# Nanobody substitutions against a PerC family regulator

The target is a PerC family transcriptional regulator from *Escherichia coli*.

Target sequence: MIEDSKAFELEARGFYRRAAARWADVIMLVNSDEEREQAVKRRSACIRKVKGVTINRKTGKLQKFTGSHQSCTF

Starting nanobody, numbered sequentially along the chain: QVQLVESGGGSAQPGGSLRLSCAVSGSISDLIYAGWFRQAPGKQRELVARINGGGTLTNYADSVKGRFTISRDNGWNTVYLQSNSLKPEDSAVYYCNVLGDPEGYIDAEDYWGQGTQVTVSS

The predicted pose of the binder on its target:
């Protein structure tokens, strides 16, 4: 498991955009492809917590909500 | 829609210099790093250098430290590799690489150029 105490602290405090930025720096600093892949996945997970996501039907990739889908149902 | 176009490759004498450029076009919503990899015949592609999206961190392969310098021009979306004190062992195809989120997506993707040949005579 990739570890970074600063990124984990930011996640624990709910600062997911800042945690994602820290994971991006970790990606630059790690020496193995396994650690790089784990840090990339941690970054994506933090971004999902900040933004809504959909699956793009053409690519199958996770996509941020567009402005046309900003409504909430209560 | 993201395109990477390398230039600046060619032939050099040992001890010489080349400056490689990579023009990055298209929309990346969050750039993680840009960098250079190289591949010599019969070998695996290896990291040469990378620089993060903010320009505050760099990482170099041990074999090029002190000789190569990566930089970028945020105003033109260009990534450079200044390659000094070239050795025959530096001969390879050099590939520009970007890791980042495409516009509107959160899944980071690697983008690659087509490569530029660097040949250092022995």
């Amino acid at each position: 498991m990739i570890e970074d105490s600063k990124a984990f602290e930011l996640e624990a405090r709910g600062f997911y955009r800042r945690a994602a930025a820290r994971w991006a720096d970790v990606i630059m600093l790690v020496n193995s492809d396994e650690e790089r892949e784990q840090a990339v996945k941690r970054r994506s997970a933090c971004i999902r917590k900040v933004k809504g996501v959909t699956i793009n039907r053409k690519t199958g990739k996770l996509q941020k909500f567009t402005g046309s889908h900003q409504s909430c149902t209560f | 829609q993201v395109q990477l176009v390398e230039s600046g490759g060619g032939s050099a004498q040992p001890g010489g210099s080349l400056r490689l450029s990579c023009a990055v076009s298209g929309s990346i919503s969050d750039l993680i790093y840009a960098g250079w990899f190289r591949q010599a015949p019969g070998k695996q592609r290896e990291l040469v250098a990378r620089i993060n999206g903010g320009g505050t961190l760099t990482n170099y392969a041990d074999s090029v430290k002190g000789r190569f310098t990566i930089s970028r021009d945020n105003g033109w979306n260009t990534v450079y590799l200044q390659s000094n004190s070239l050795k025959p062992e530096d001969s390879a195809v050099y590939y520009c690489n970007v890791l980042g989120d495409p516009e509107g997506y959160i899944d980071a993707e690697d983008y690659w150029g087509q490569g530029t040949q660097v040949t250092v005579s022995s």

All structures and outcomes here come from computed models of the interface, not from measurements.

## The loops facing the target's M28 and R43

What happens if the nanobody takes Y to F at position 33, D to E at 101, Y to R at 105 and D to S at 107? Y33 packs against the target's I27 and M28 and hydrogen-bonds to R36. D101 pairs with target R43, Y105 rests on Q63, and D107 grazes S44, K61 and L62. The variant ranks worse. It has no reliable pose, so no single cause can be identified.

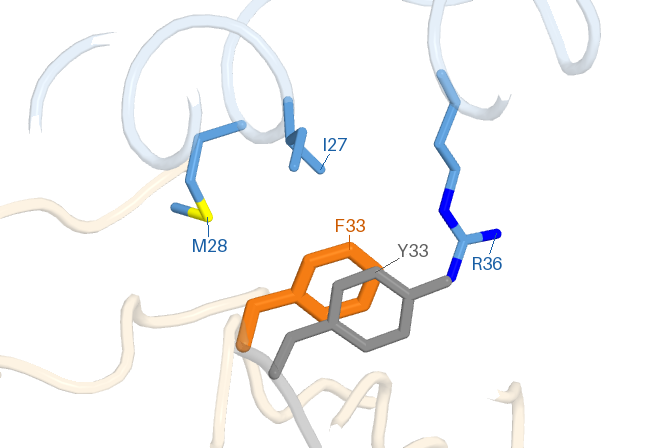
Y to F at position 33 beside target I27, M28 and R36, with the old side chain gray, the new one orange and the target blue. Throughout, dashed lines are the polar contacts of just the one model drawn; the text follows the consensus of the predictions, so the two can differ.

How about Y to D at position 33, R to D at 50, T to M at 58 and G to E at 104? Besides Y33, R50 packs on target M28, close to the like-charged R36. T58 brushes M28, and G104 skims Q63 and K64. The calculation strongly disfavors this step, and placement becomes uncertain. Short carboxylates probably make poor neighbors for a hydrophobic patch, even with an arginine nearby.

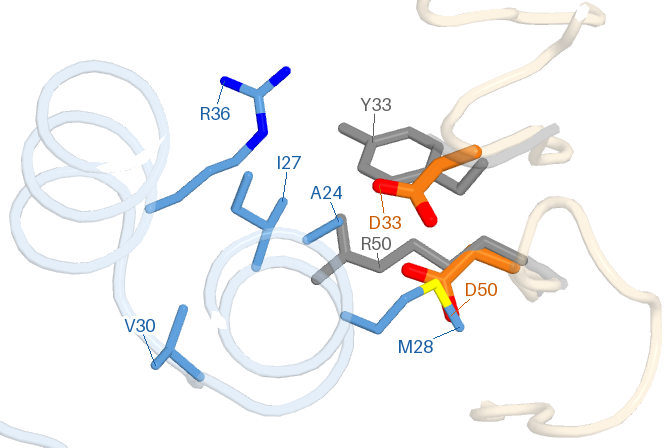
Aspartates at positions 33 and 50, overlaid on the earlier pose near target I27, M28 and R36.

Can the nanobody accept D to S at position 30, R to Y at 50, L to V at 57 and G to V at 104? D30 forms a salt bridge with target R43, while L57 covers D25 and joins R50 on M28. G104 is peripheral. A weaker binder is expected. Without a dependable pose, disturbed packing around M28 is only a guess.

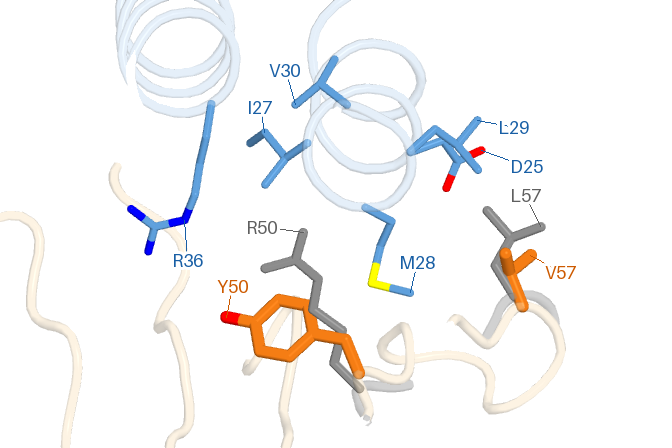
R to Y at position 50 and L to V at 57, overlaid on the earlier pose near target D25, M28 and R36.

What follows from D to N at position 101 and Y to E at 105, the residues that meet target R43 and Q63? The pair ranks better and becomes the current lead. N101 hydrogen-bonds to R43, while E105 has no lasting contact. Nearby, I106 gains packing on target K51, and D107 a hydrogen bond to S44. CDR3 may sit better against this helix, though neither substitution can be credited alone.

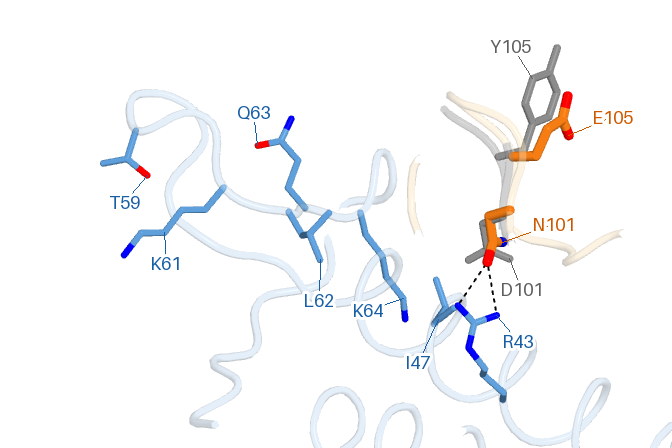
D to N at position 101 and Y to E at 105, with target R43, K61 and Q63.

What about D to S at position 30 with L to Y at 57? In the current lead, D30 pairs with target R43 and L57 packs on D25. The calculation disfavors the combination. S30 hydrogen-bonds to R43 and Y57 lies on M28, while I106 loses its packing on target S44. These exchanges do not clearly explain the decline.

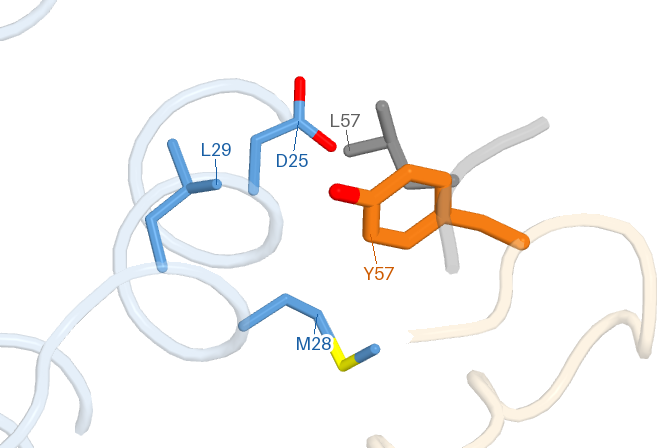
L to Y at position 57 beside target D25, M28 and L29.

How do N to P at position 59 and D to G at 107 fare? N59 hydrogen-bonds to the backbone of target M28, and D107 engages both S44 and R48. This step ranks worse. P59 packs on M28 but cannot donate a hydrogen bond, and G107 hardly reaches S44. Losing polar anchors in both loops is the likely cost.

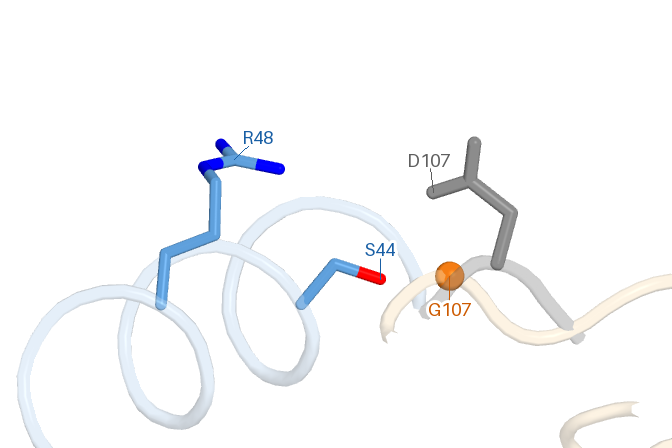
D to G at position 107 beside target S44 and R48.

## Around the target's I27, M28 and R36

Does lysine suit this surface, with Y to K at position 33 and D to K at 107? Y33 meets target I27, M28 and R36, and D107 meets S44 and R48. The pair is predicted to be very damaging, and no convincing pose emerges. Both lysines would face arginines, so repulsion is plausible, on top of the lost tyrosine packing.

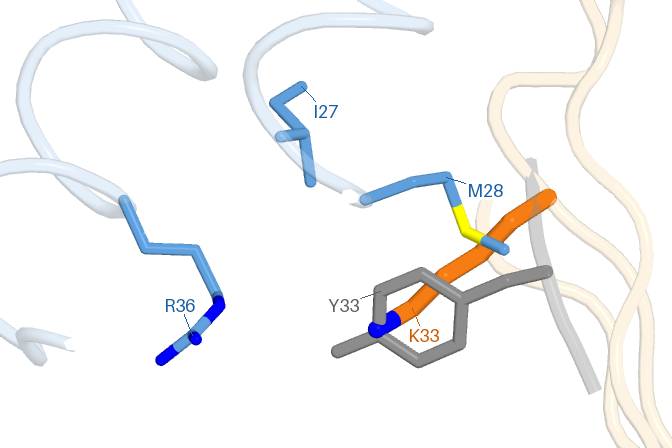
Y to K at position 33 beside target I27, M28 and R36.

What comes of I to Q at position 32 and D to Y at 110? I32 packs on target A24, I27 and R43. D110 forms a salt bridge with R36 but lies near the like-charged E37. The variant ranks far worse and cannot be placed with confidence. Polar glutamine may fit the isoleucine's site poorly, or tyrosine may be too bulky at 110.

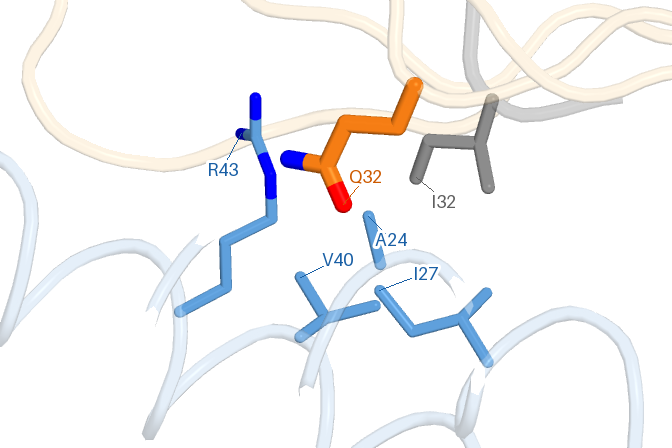
I to Q at position 32 among target A24, I27, V40 and R43.

Suppose the step is Y to R at position 33, N to K at 52, L to I at 57 and T to S at 58: what then? Y33 and N52 both pack on target M28, L57 rests on D25, and T58 only brushes M28. A much weaker binder is expected. The pose is unresolved, perhaps because positive charges now crowd a hydrophobic patch bordered by R36.

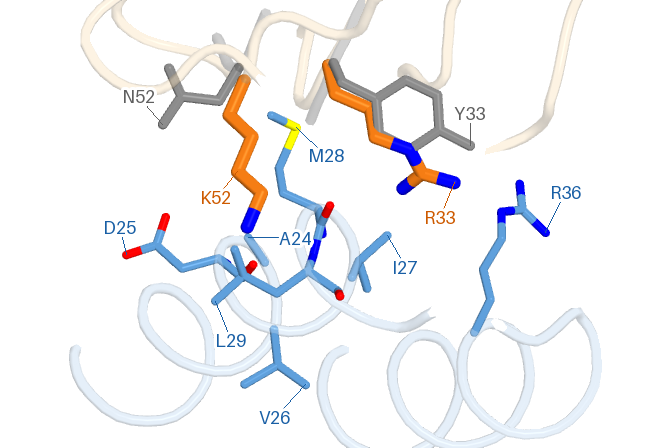
Y to R at position 33 and N to K at 52, overlaid on the earlier pose near target I27, M28 and R36.

And Y to R at position 33 with L to R at 57, replacing the ring on target I27 and M28 and the leucine on D25? This is also strongly disfavored, with no trustworthy pose. R57 might in principle pair with D25, but any such benefit seems outweighed, possibly by the loss of Y33.

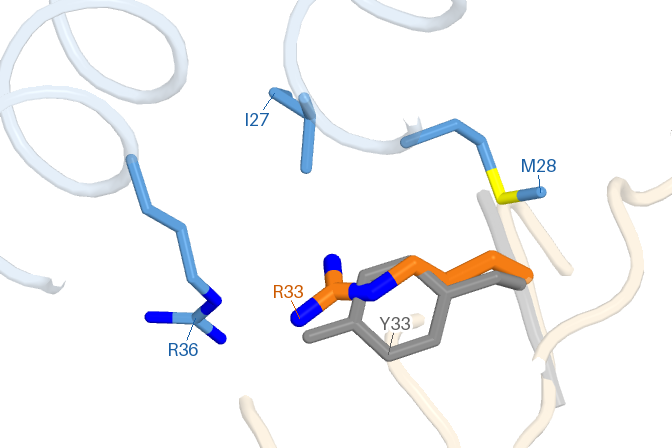
Y to R at position 33, overlaid on the earlier pose near target I27, M28 and R36.

What do N to S at position 52 and L to P at 99 do? N52 packs on target M28, whereas L99 lightly touches I27, R36 and V40. The design ranks far worse, and its placement is unclear. Serine offers less packing surface, and proline could distort the base of CDR3.

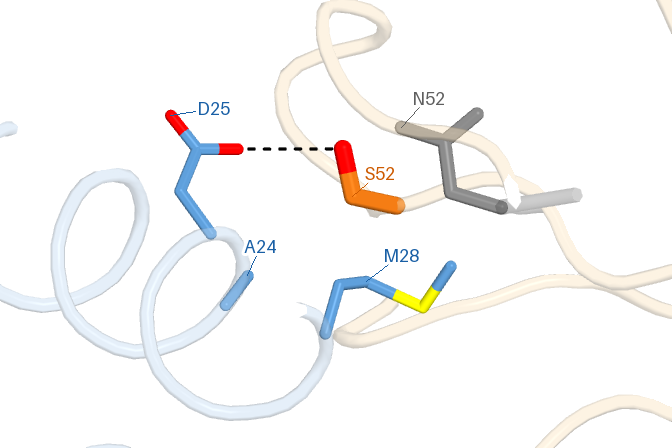
N to S at position 52 beside target A24, D25 and M28.

How does the interface respond to I to W at position 32 and A to E at 108? I32 sits against target A24, I27 and R43, and A108 just reaches R43. The predicted damage is large, with no settled pose. Both replacements are bigger, so crowding around R43 may be responsible.

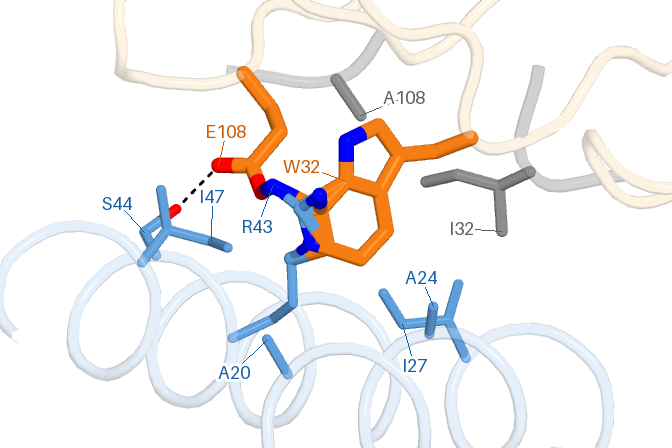
I to W at position 32 and A to E at 108, with target A24, I27, R43 and S44.

Where do Y to F at position 33 and L to D at 99 lead? Y33 packs on target I27 and M28 and bonds to R36, while L99 skirts I27, R36 and V40. The calculation strongly disfavors them and gives no firm pose. Phenylalanine keeps the ring, so a charge beside V40 is a reasonable suspect, although F33 also appeared in an earlier setback.

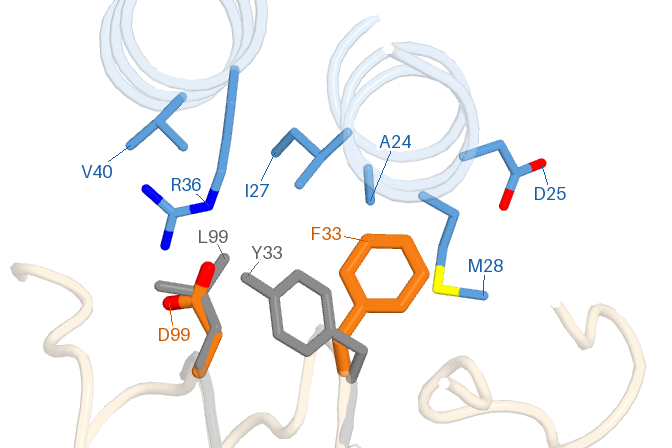
Y to F at position 33 and L to D at 99, overlaid on the earlier pose near target I27, M28, R36 and V40.

## The target's helix from R36 to K51

What is the effect of D to S at position 30 and D to N at 110, which form salt bridges with target R43 and R36 respectively? The step is predicted to be advantageous and becomes the current lead. S30 hydrogen-bonds to R43, and N110 has no persistent contact. I32 loses its packing on target A24, and Y33 its bond to R36. Relief of repulsion from target E37 may help, but the contacts alone do not explain the gain.

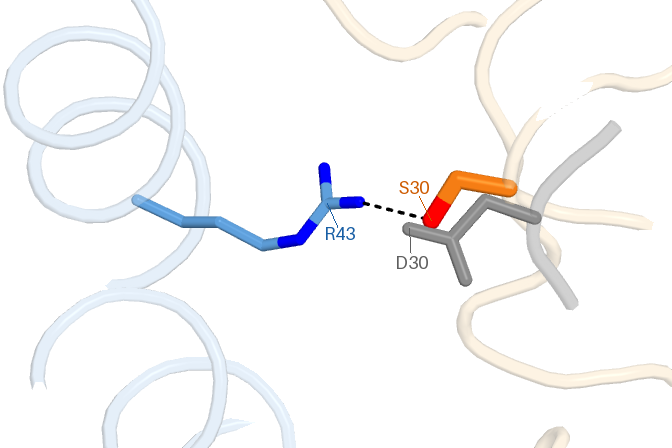
D to S at position 30 beside target R43.

What should we expect from I to F at position 106 and A to T at 108? I106 packs on target I47, R48 and K51, while A108 grazes V40, R43 and S44. The variant ranks far worse. F106 shifts to K51, V53 and L62, and T108 packs on V40 and hydrogen-bonds to R43 and S44. However, D107 loses its links to S44 and R48, and N59 its bond to target M28. The larger side chains seem to displace established contacts.

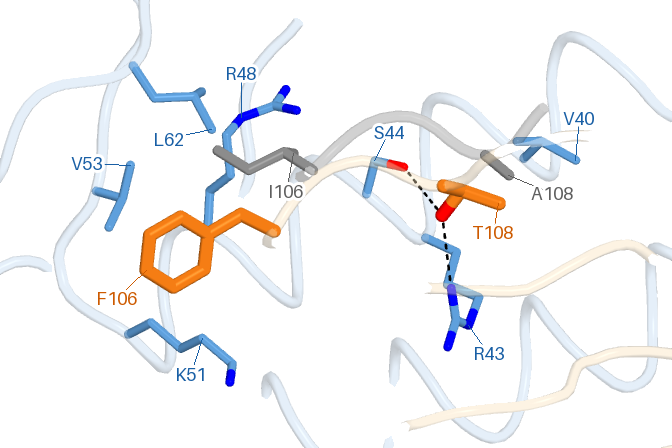
I to F at position 106 and A to T at 108, with target V40, R43, S44, K51, V53 and L62.

How do L to Y at position 57, L to F at 99, E to P at 103 and G to E at 104 work together? L57 packs on target D25 and M28, L99 skims I27 and V40, and E103 and G104 have no regular contact. A stronger binder is expected, and it becomes the current lead. Y57 extends to L29 and F99 packs on V40. P103 stays clear and E104 brushes K51, while D107 loses its salt bridge with R48. Broader aromatic packing may explain the gain, though Y57 was earlier part of a disfavored pair.

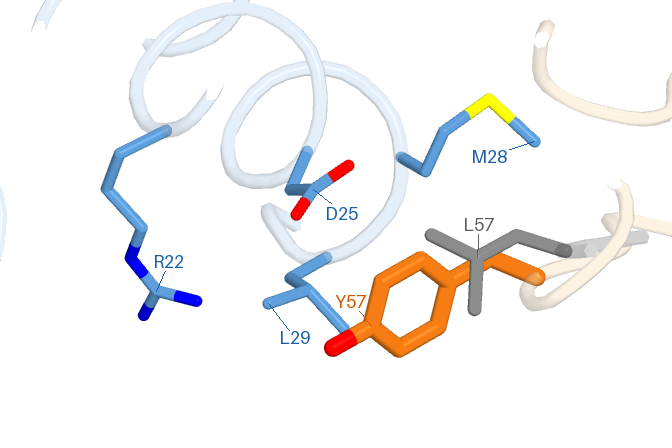
L to Y at position 57 beside target R22, D25, M28 and L29.

What of I to V at position 32 and D to T at 107? I32 packs on target I27 and R43, and D107 hydrogen-bonds to S44. The pair ranks worse. V32 keeps the same partners, but T107 scarcely touches S44, and I106 trades packing there for a backbone hydrogen bond. The missing aspartate is the likelier cause, though valine's smaller size could contribute.

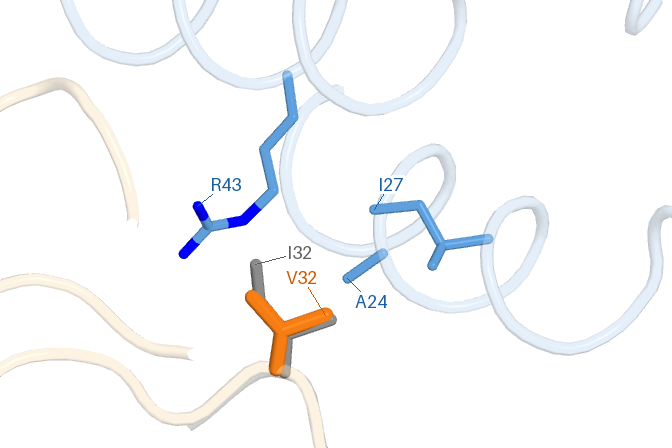
I to V at position 32 beside target A24, I27 and R43.

## The whole interface

The best design carries S30, Y57, F99, N101, P103, E104, E105 and N110. It ranks far better than the start, and its interface is predicted with confidence.

Final nanobody: QVQLVESGGGSAQPGGSLRLSCAVSGSISSLIYAGWFRQAPGKQRELVARINGGGTYTNYADSVKGRFTISRDNGWNTVYLQSNSLKPEDSAVYYCNVFGNPPEEIDAENYWGQGTQVTVSS

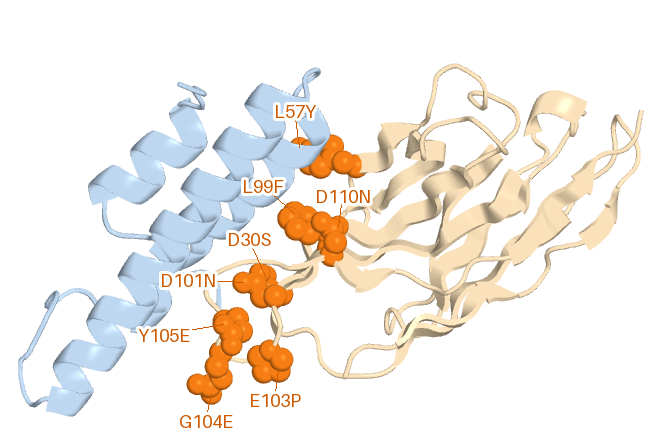
The final complex, with the target pale blue, the nanobody pale orange and the changed side chains as orange spheres.

Because substitutions always came in groups, the lessons for individual positions are inferences. The predictions favor close packing over the target's I27 and M28, supplied by the nanobody's I32, Y33, R50 and N52, with N59 bonding to the M28 backbone. Every variant that replaces Y33 ranks worse. Aromatic side chains at 57 and 99 extend the packing to target L29 and V40.

Along the neighboring helix, the predictions favor neutral hydrogen-bonding partners for target R43, namely S30 and N101, and a neutral residue at 110. They also favor isoleucine at 106, lying across target S44, I47, R48 and K51, and aspartate at 107 bonding to S44. They weigh against charge at 33 or 99, proline at 59 or 99, extra bulk at 32, 106 or 108, and giving up D107.